User: Which surface of N5-carboxyaminoimidazole ribonucleotide mutase does this 72-residue minibinder cover?

Target: MYAATSRPLQPKRRGDGADRNPNGGRPPPLLHGDDVKVAILMGSASDTDKMKPASETLAKFGIEADVRVLSAHRNHSQVSDLVSSARDNGYVAFICGAGMAAHLAGAVAAQTTLPVVGVPLSGGALNGVDALYSTVQMPKGIPVATVAVDGSMNAALLVVQMLAISDADLAAKLADHRAEMAGA

Starting binder: STEENLKLVLPQMVPVFVTVLEMKYAKFLRDAKEMGIKKAFKVYVKDVKEYVKSYEEERDFVKGLIEDARRR

Structure prediction before any mutation:
């Protein structure tokens, strides 16, 4: 019990086989920074340049990105394994980029209750409008938070916003980021 | 369950596919007015072929995920 702290929550760390927090073995506070990571998935190596701003943005906020280039048609078992164990392995969100008939984000979202942000990627005659429509058009109950075509930086910022709800240091960094955008 | 959720995603892919094909045809009609029907049709056919291949790959990916979920 942490009667001396005025903070609203304190999940526990799982670093030593036994929970040393006075909360009697309860889960430790939600951890940010050290043990959390975000998976960034893309369907082709050719998507790397468009998705790089997502990992660069996460790094700016001190958040580890696990970047996976998945040849979606031959890697379904790798995606299944990653997504099904993600919460236990410290992942807090997914950012998924795909072009054309882009269903990677939706397929991931169907397998997890972690947040999934979809980045539709430009290409072809519709310049990514097809990817946008495929990414956002999810059945009821299985949402994908969808950003603009090629908007991988904003996908990362959206994930940071979700984490900052319960992380005051990230909230402060977001405020600094917004001040920098305004020229302060 | 994971299998059940994936089975909601798979059928949704069909109306998305149809709507996107309608969008591509509408773009072809606009392009034909600007660049001529022969040139616009060549672009349209290439784009549709690439999109159909992409759709089939994504469909097979989702089917593979369904199979993976059945094994868990």
């Amino acid at each position: 019990m942490y009667a001396a702290t005025s903070r609203p929550l304190q999940p526990k760390r799982r670093g030593d086989g036994a929970d040393r927090n006075p909360n009697g073995g309860r889960p430790p506070p939600l951890l940010h920074g050290d043990d959390v990571k975000v998976a960034i998935l893309m369907g082709s190596a050719s998507d790397t340049d468009k998705m790089k701003p997502a990992s660069e943005t996460l790094a700016k906020f001190g958040i580890e990105a696990d970047v996976r280039v998945l040849s979606a048609h031959r890697n379904h078992s790798q995606v299944s394994d990653l997504v099904s164990s993600a919460r236990d392995n410290g992942y807090v969100a997914f950012i998924c980029g795909a072009g054309m008939a882009a269903h990677l984000a939706g397929a991931v979202a169907a397998q997890t209750t972690l947040p999934v942000v979809g980045v539709p990627l430009s290409g072809g005659a519709l310049n990514g409008v097809d990817a946008l429509y495929s990414t956002v058009q999810m059945p009821k109950g299985i949402p994908v938070a969808t950003v603009a075509v090629d908007g991988s930086m904003n996908a990362a910022l959206l994930v940071v916003q979700m984490l900052a709800i319960s992380d005051a240091d990230l909230a402060a960094k977001l405020a600094d980021h917004r001040a920098e955008m305004a020229g302060a | 369950s994971t299998e059940e959720n994936l089975k909601l995603v798979l059928p949704q892919m069909v109306p998305v596919f149809v709507t996107v094909l309608e969008m591509k045809y509408a773009k072809f009609l606009r392009d034909a007015k600007e660049m001529g029907i022969k040139k616009a049709f060549k672009v349209y056919v290439k784009d549709v072929k690439e999109y159909v291949k992409s759709y089939e790959e994504e469909r097979d990916f989702v089917k593979g995920l369904i199979e993976d979920a059945r094994r868990r």

Reply: Binder helix 1 runs from the target's A110 and P139 past Y133 to L126. Helix 2 crosses the target's M100 loop and reaches H76 and S80. All structures and effects here come from a prediction model, so real binding may differ.

User: Do the binder changes N5Y, M13S and T19W make it weaker?

Reply: Yes, it is predicted to be weaker. These helix 1 positions keep their target neighbours: A110 and I142, H103, and Y133, respectively. But Y5 lacks asparagine's hydrogen bond to the A110 backbone, and the added rings find no new partners. No single change can be blamed.

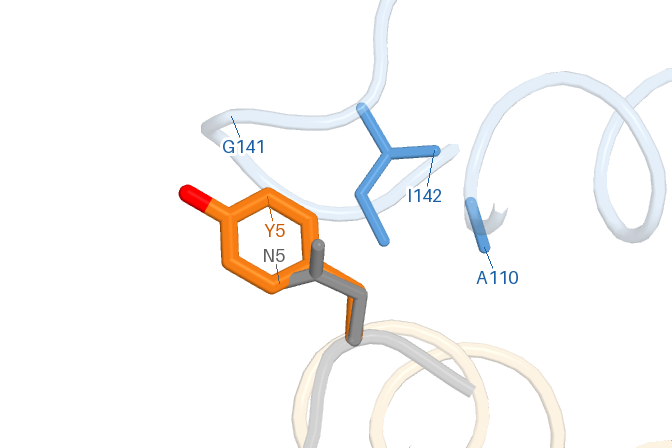
N5Y beside A110 and I142, with the old side chain gray, the new one orange and target residues blue. Throughout, dashed lines are the polar contacts of just the one model drawn; some don't hold up in repeat predictions, and the text doesn't count them.

User: Is K24Y with D47N an improvement or a regression?

Reply: A predicted improvement, so this mutant becomes the baseline. On helix 1, Y24 gives up lysine's salt bridge to the target's D130 but stays against L126, which may suit a ring. On helix 2, N47 still touches A125, without the backbone hydrogen bond. Removing the binder's negative charge near D130 might also help.

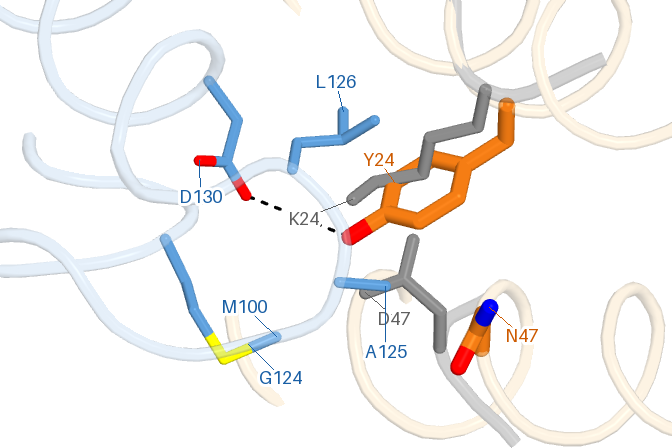
K24Y and D47N near A125, L126 and D130.

User: How do L8Y, V20W and F61M affect recognition?

Reply: Predicted recognition suffers greatly. On helix 2, M61 keeps the target's L104 and gains A72, but loses phenylalanine's contacts with H76, V79 and A107. On helix 1, Y8 keeps leucine's partners, while W20 adds L126 and a hydrogen bond to D130. A poorly filled pocket or excess bulk could be responsible.

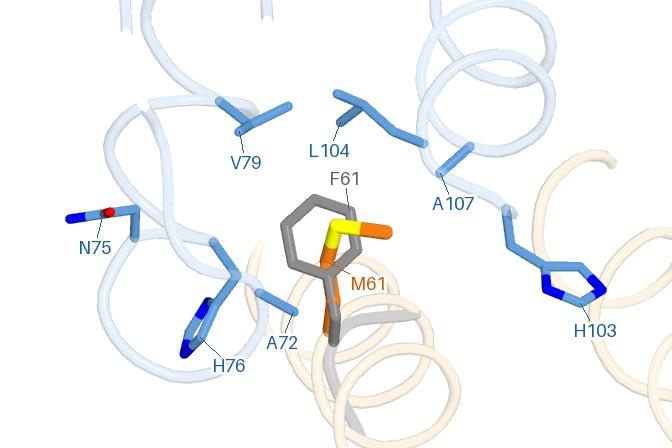
F61M among A72, H76, V79, L104 and A107.

User: What's the outcome of L6Q, Y24W and R72K?

Reply: A large reduction in modelled binding. Q6, early in helix 1, trades contact with the target's Q111 for a hydrogen bond to the A107 backbone. W24 adds A125, and the terminal K72 preserves the salt bridge to D81. Burying a polar amide in place of leucine may be costly.

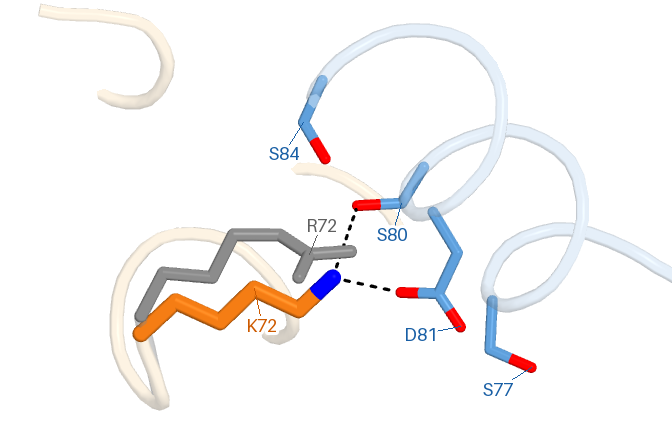
R72K beside S80 and D81.

User: How would E58D, F61Y and V62I alter engagement?

Reply: They are expected to weaken it sharply. Along helix 2, the shorter D58 leaves the target's A101 but bonds to the backbone of A102 as well as H103. I62 only grazes the surface. Y61 loses L104, suggesting that a hydroxyl fits this largely nonpolar pocket poorly.

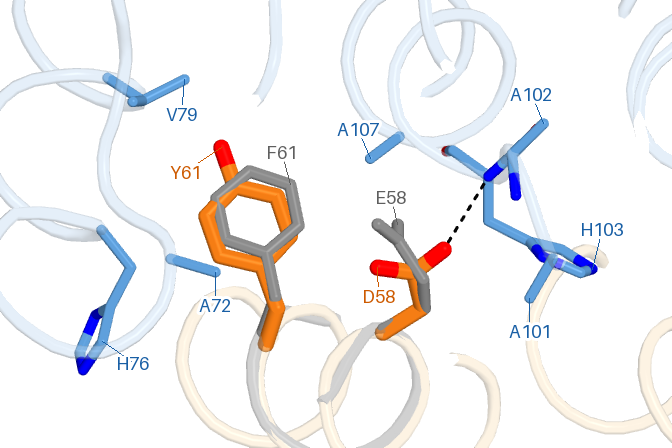
F61Y and E58D near H76, V79, A102 and H103.

User: Do V43K and L65N weaken the binder?

Reply: No, it is predicted to be equivalent, so the baseline stays. Position 43 on helix 2 makes no lasting target contact either way. Farther along, N65 gives up leucine's contacts with H76, V79, S80 and A107 but hydrogen-bonds to Q111, which may compensate.

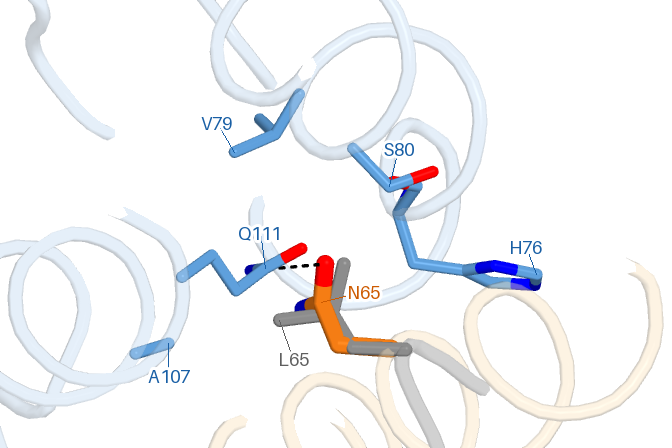
L65N near H76, V79 and Q111.

User: Is L8M with E50K a step forward or back?

Reply: Neither; computed binding is on par. M8 covers the target's P139 and I142 as leucine does, a reasonable exchange of flexible nonpolar side chains. On helix 2, K50 rests against M100, which glutamate only brushes.

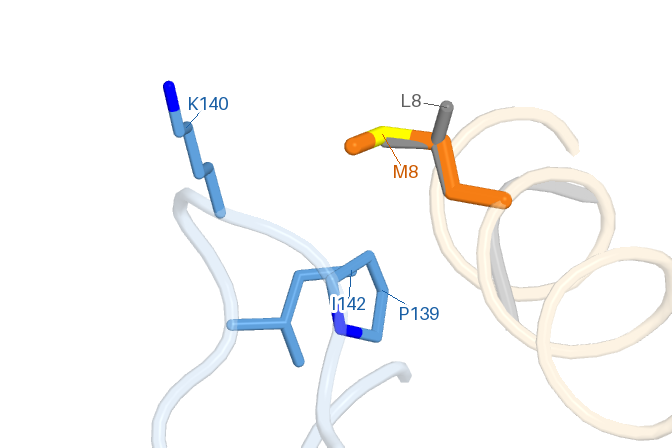
L8M beside P139 and I142.

User: What do F61Y and L65Q do to recognition?

Reply: It falls steeply in the prediction. Of phenylalanine's target partners, Y61 retains only V79. Q65 hydrogen-bonds to Q111 but leaves H76, S80 and A107. Both Y61 mutants fare badly, which casts suspicion on the hydroxyl, though neither isolates it.

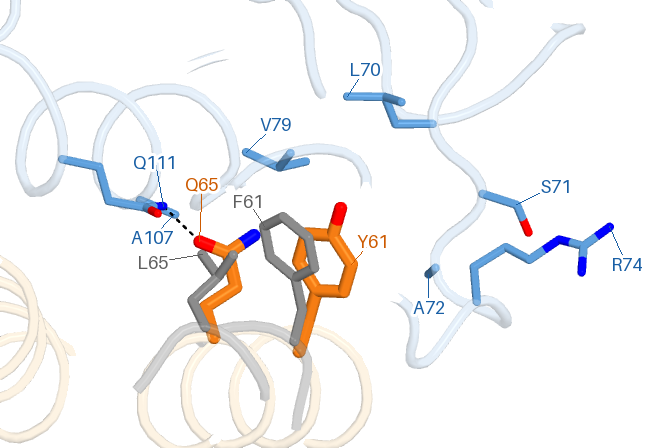
F61Y and L65Q near V79, A107 and Q111.

User: What comes of V16I, E57A and F61L?

Reply: No meaningful shift in predicted binding. I16, midway along helix 1, loses the target's H103 but keeps Y133, S134 and Q137. A57 on helix 2 just brushes H73. L61 holds H76 and L104 while losing V79 and A107, so an aromatic ring seems dispensable here.

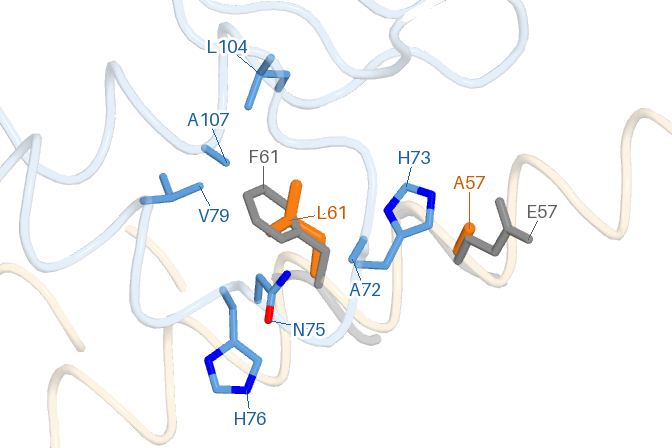
F61L and E57A near H73, H76 and L104.

User: Would L65F and D68E shift engagement?

Reply: They leave modelled engagement unchanged. Near the end of helix 2, F65 keeps most of leucine's partners. The longer E68 still touches the target's H76 and S77 but loses aspartate's hydrogen bonds to them and to S80. Those bonds may be replaceable, as the binder's F61 and R72 form new ones.

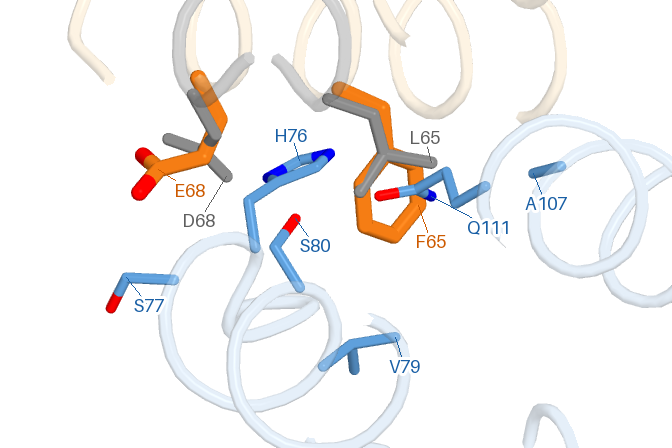
L65F and D68E beside H76, S77, S80 and Q111.

User: Is the binder weaker with L8S and D68N?

Reply: Yes, according to the prediction. The small, polar S8 keeps the target's P139 but no longer reaches I142. N68 hydrogen-bonds to the H76 backbone and S80 but loses S77. Either reduced nonpolar coverage or the missing charge could matter.

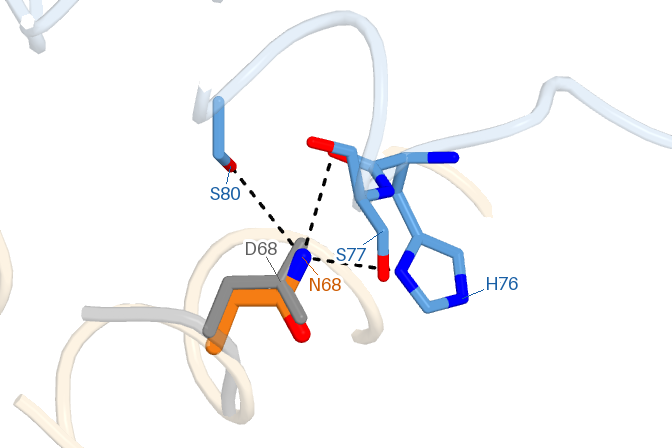
D68N beside H76, S77 and S80.

User: Does N5Q with V20F improve on the baseline or fall behind?

Reply: It falls far behind in computed binding. Q5 keeps the target's A110 and I142. Valine at 20 touches only D130, whereas F20 also reaches L126, V129 and Y133, and the binder's M23 loses L126 and V129. As with W20, a large ring may crowd its neighbour out.

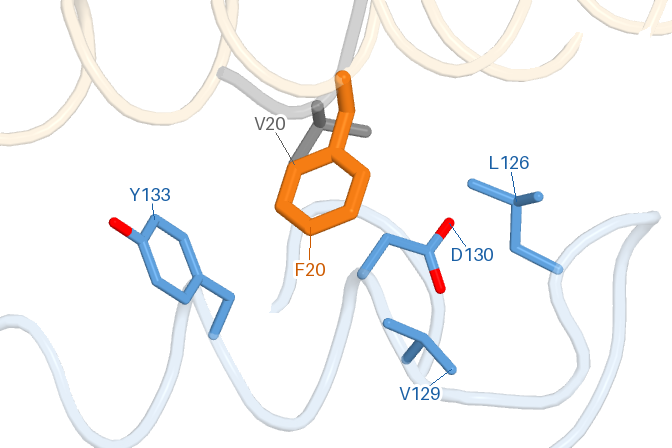
V20F among L126, V129, D130 and Y133.

User: How does recognition respond to M23E and E58H?

Reply: It is expected to suffer. E23 puts a charge against the target's L126 and Y133 and loses V129, a patch that probably prefers methionine. H58 touches A101 and A102 but lacks glutamate's hydrogen bond to the H103 backbone.

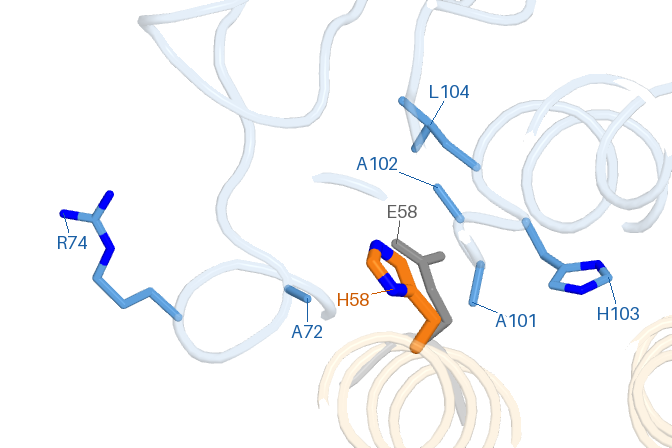
E58H near A101, A102 and H103.

User: What's the result of V16M, G64N and L65H?

Reply: A reduction in predicted binding. M16 loses the target's H103 and S134. On helix 2, N64 touches H76 without glycine's backbone hydrogen bond, perhaps because a side chain hinders close approach. H65 leaves A107 and hydrogen-bonds to S80 and Q111, apparently without making up the difference.

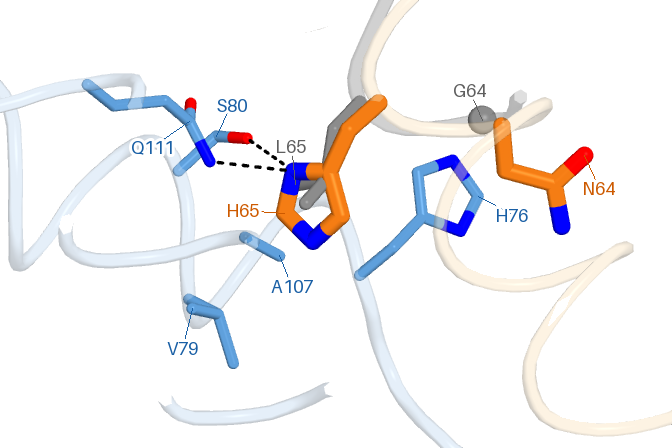
L65H and G64N beside H76, S80 and Q111.

User: What would Q12V, Y51E and G64Y do to engagement?

Reply: They weaken it in the model. V12 on helix 1 cannot make glutamine's hydrogen bond to the target's Q137 backbone. E51 on helix 2 loses A101 and brings a negative charge close to D130, probably causing repulsion. Y64 touches H76 but loses the backbone bond.

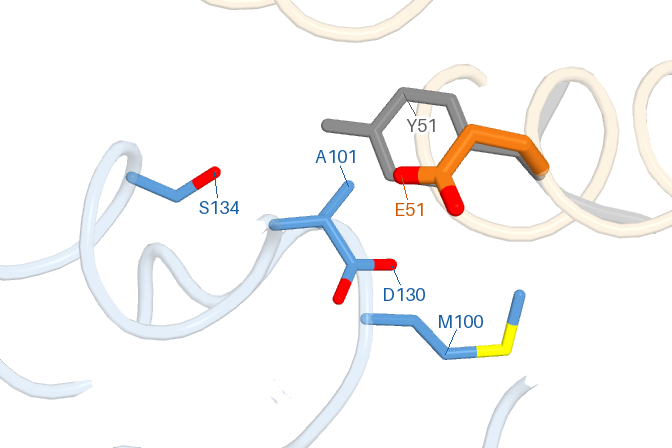
Y51E near M100, A101 and D130.

User: Do P11D, E56L and L65N make a weaker binder?

Reply: No, a stronger one is predicted, and it becomes the baseline. N65 trades leucine's wider coverage for a hydrogen bond to the target's Q111, keeping H76. The binder's L6 gains A107, and V9 gains G106 and M138. Neither D11 on helix 1 nor L56 on helix 2 steadily touches the target. Since the earlier N65 mutant is neutral, they may help indirectly, perhaps because removing proline relaxes helix 1.

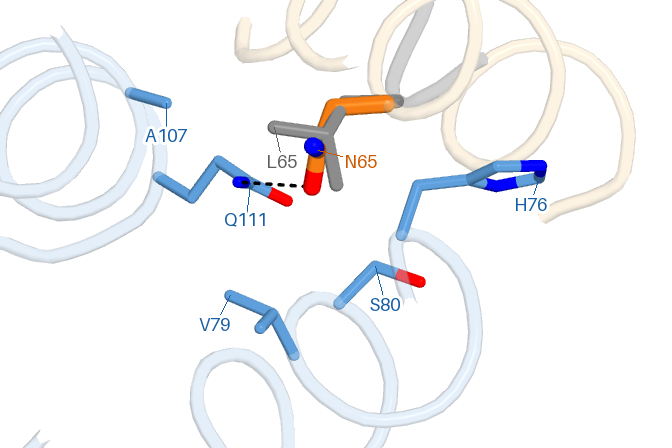
L65N beside H76 and Q111.

User: Is Q12V with Y51W a gain or a regression?

Reply: A predicted regression. V12 keeps the target's M138 and P139 but again loses the bond to Q137. W51 keeps tyrosine's partners and hydrogen-bonds to D130, while the binder's Y24 loses its own bond to that residue, so the two may compete.

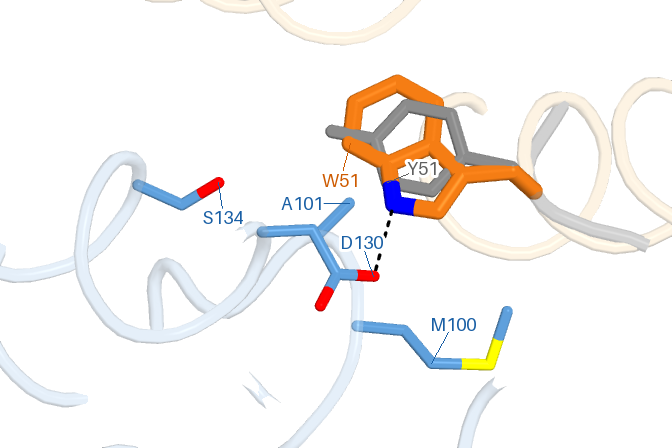
Y51W near M100, A101 and D130.

User: Which design comes out best?

Reply: The one carrying K24Y, D47N, P11D, E56L and L65N, predicted to bind far better than the start.

Final binder: STEENLKLVLDQMVPVFVTVLEMYYAKFLRDAKEMGIKKAFKVYVKNVKEYVKSYLEERDFVKGNIEDARRR

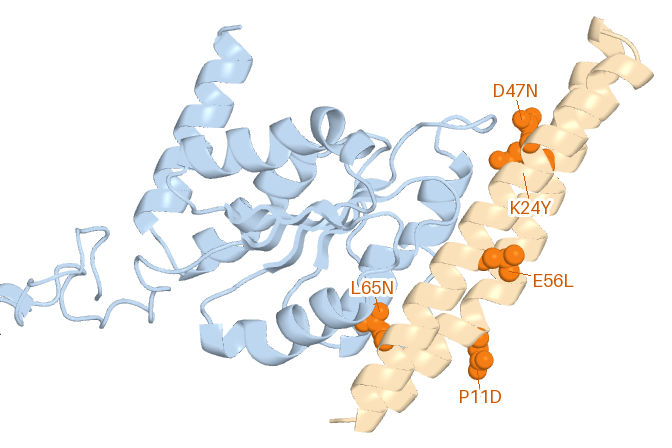
The whole final complex, with the target pale blue, the binder pale orange and changed side chains as orange spheres.

User: What does this target want from a binder?

Reply: Because the changes come in groups, these preferences are inferences. On helix 1, the predictions favor nonpolar side chains at 6, 8 and 23, facing the target's A110, I142 and V129. They favor compact, branched residues at 16 and 20, glutamine at 12 for the Q137 backbone, and tyrosine at 24 beside L126 and D130.

On helix 2, they favor asparagine at 47, tyrosine at 51 over M100, glutamate at 58 for the H103 backbone, and phenylalanine or leucine at 61 against L104. Near H76, they favor glycine at 64 and an acidic residue at 68, while 65 accepts asparagine, leucine or phenylalanine.

They argue against large rings at 20, tyrosine or methionine at 61, valine at 12, and a negative charge at 51 beside the target's D130.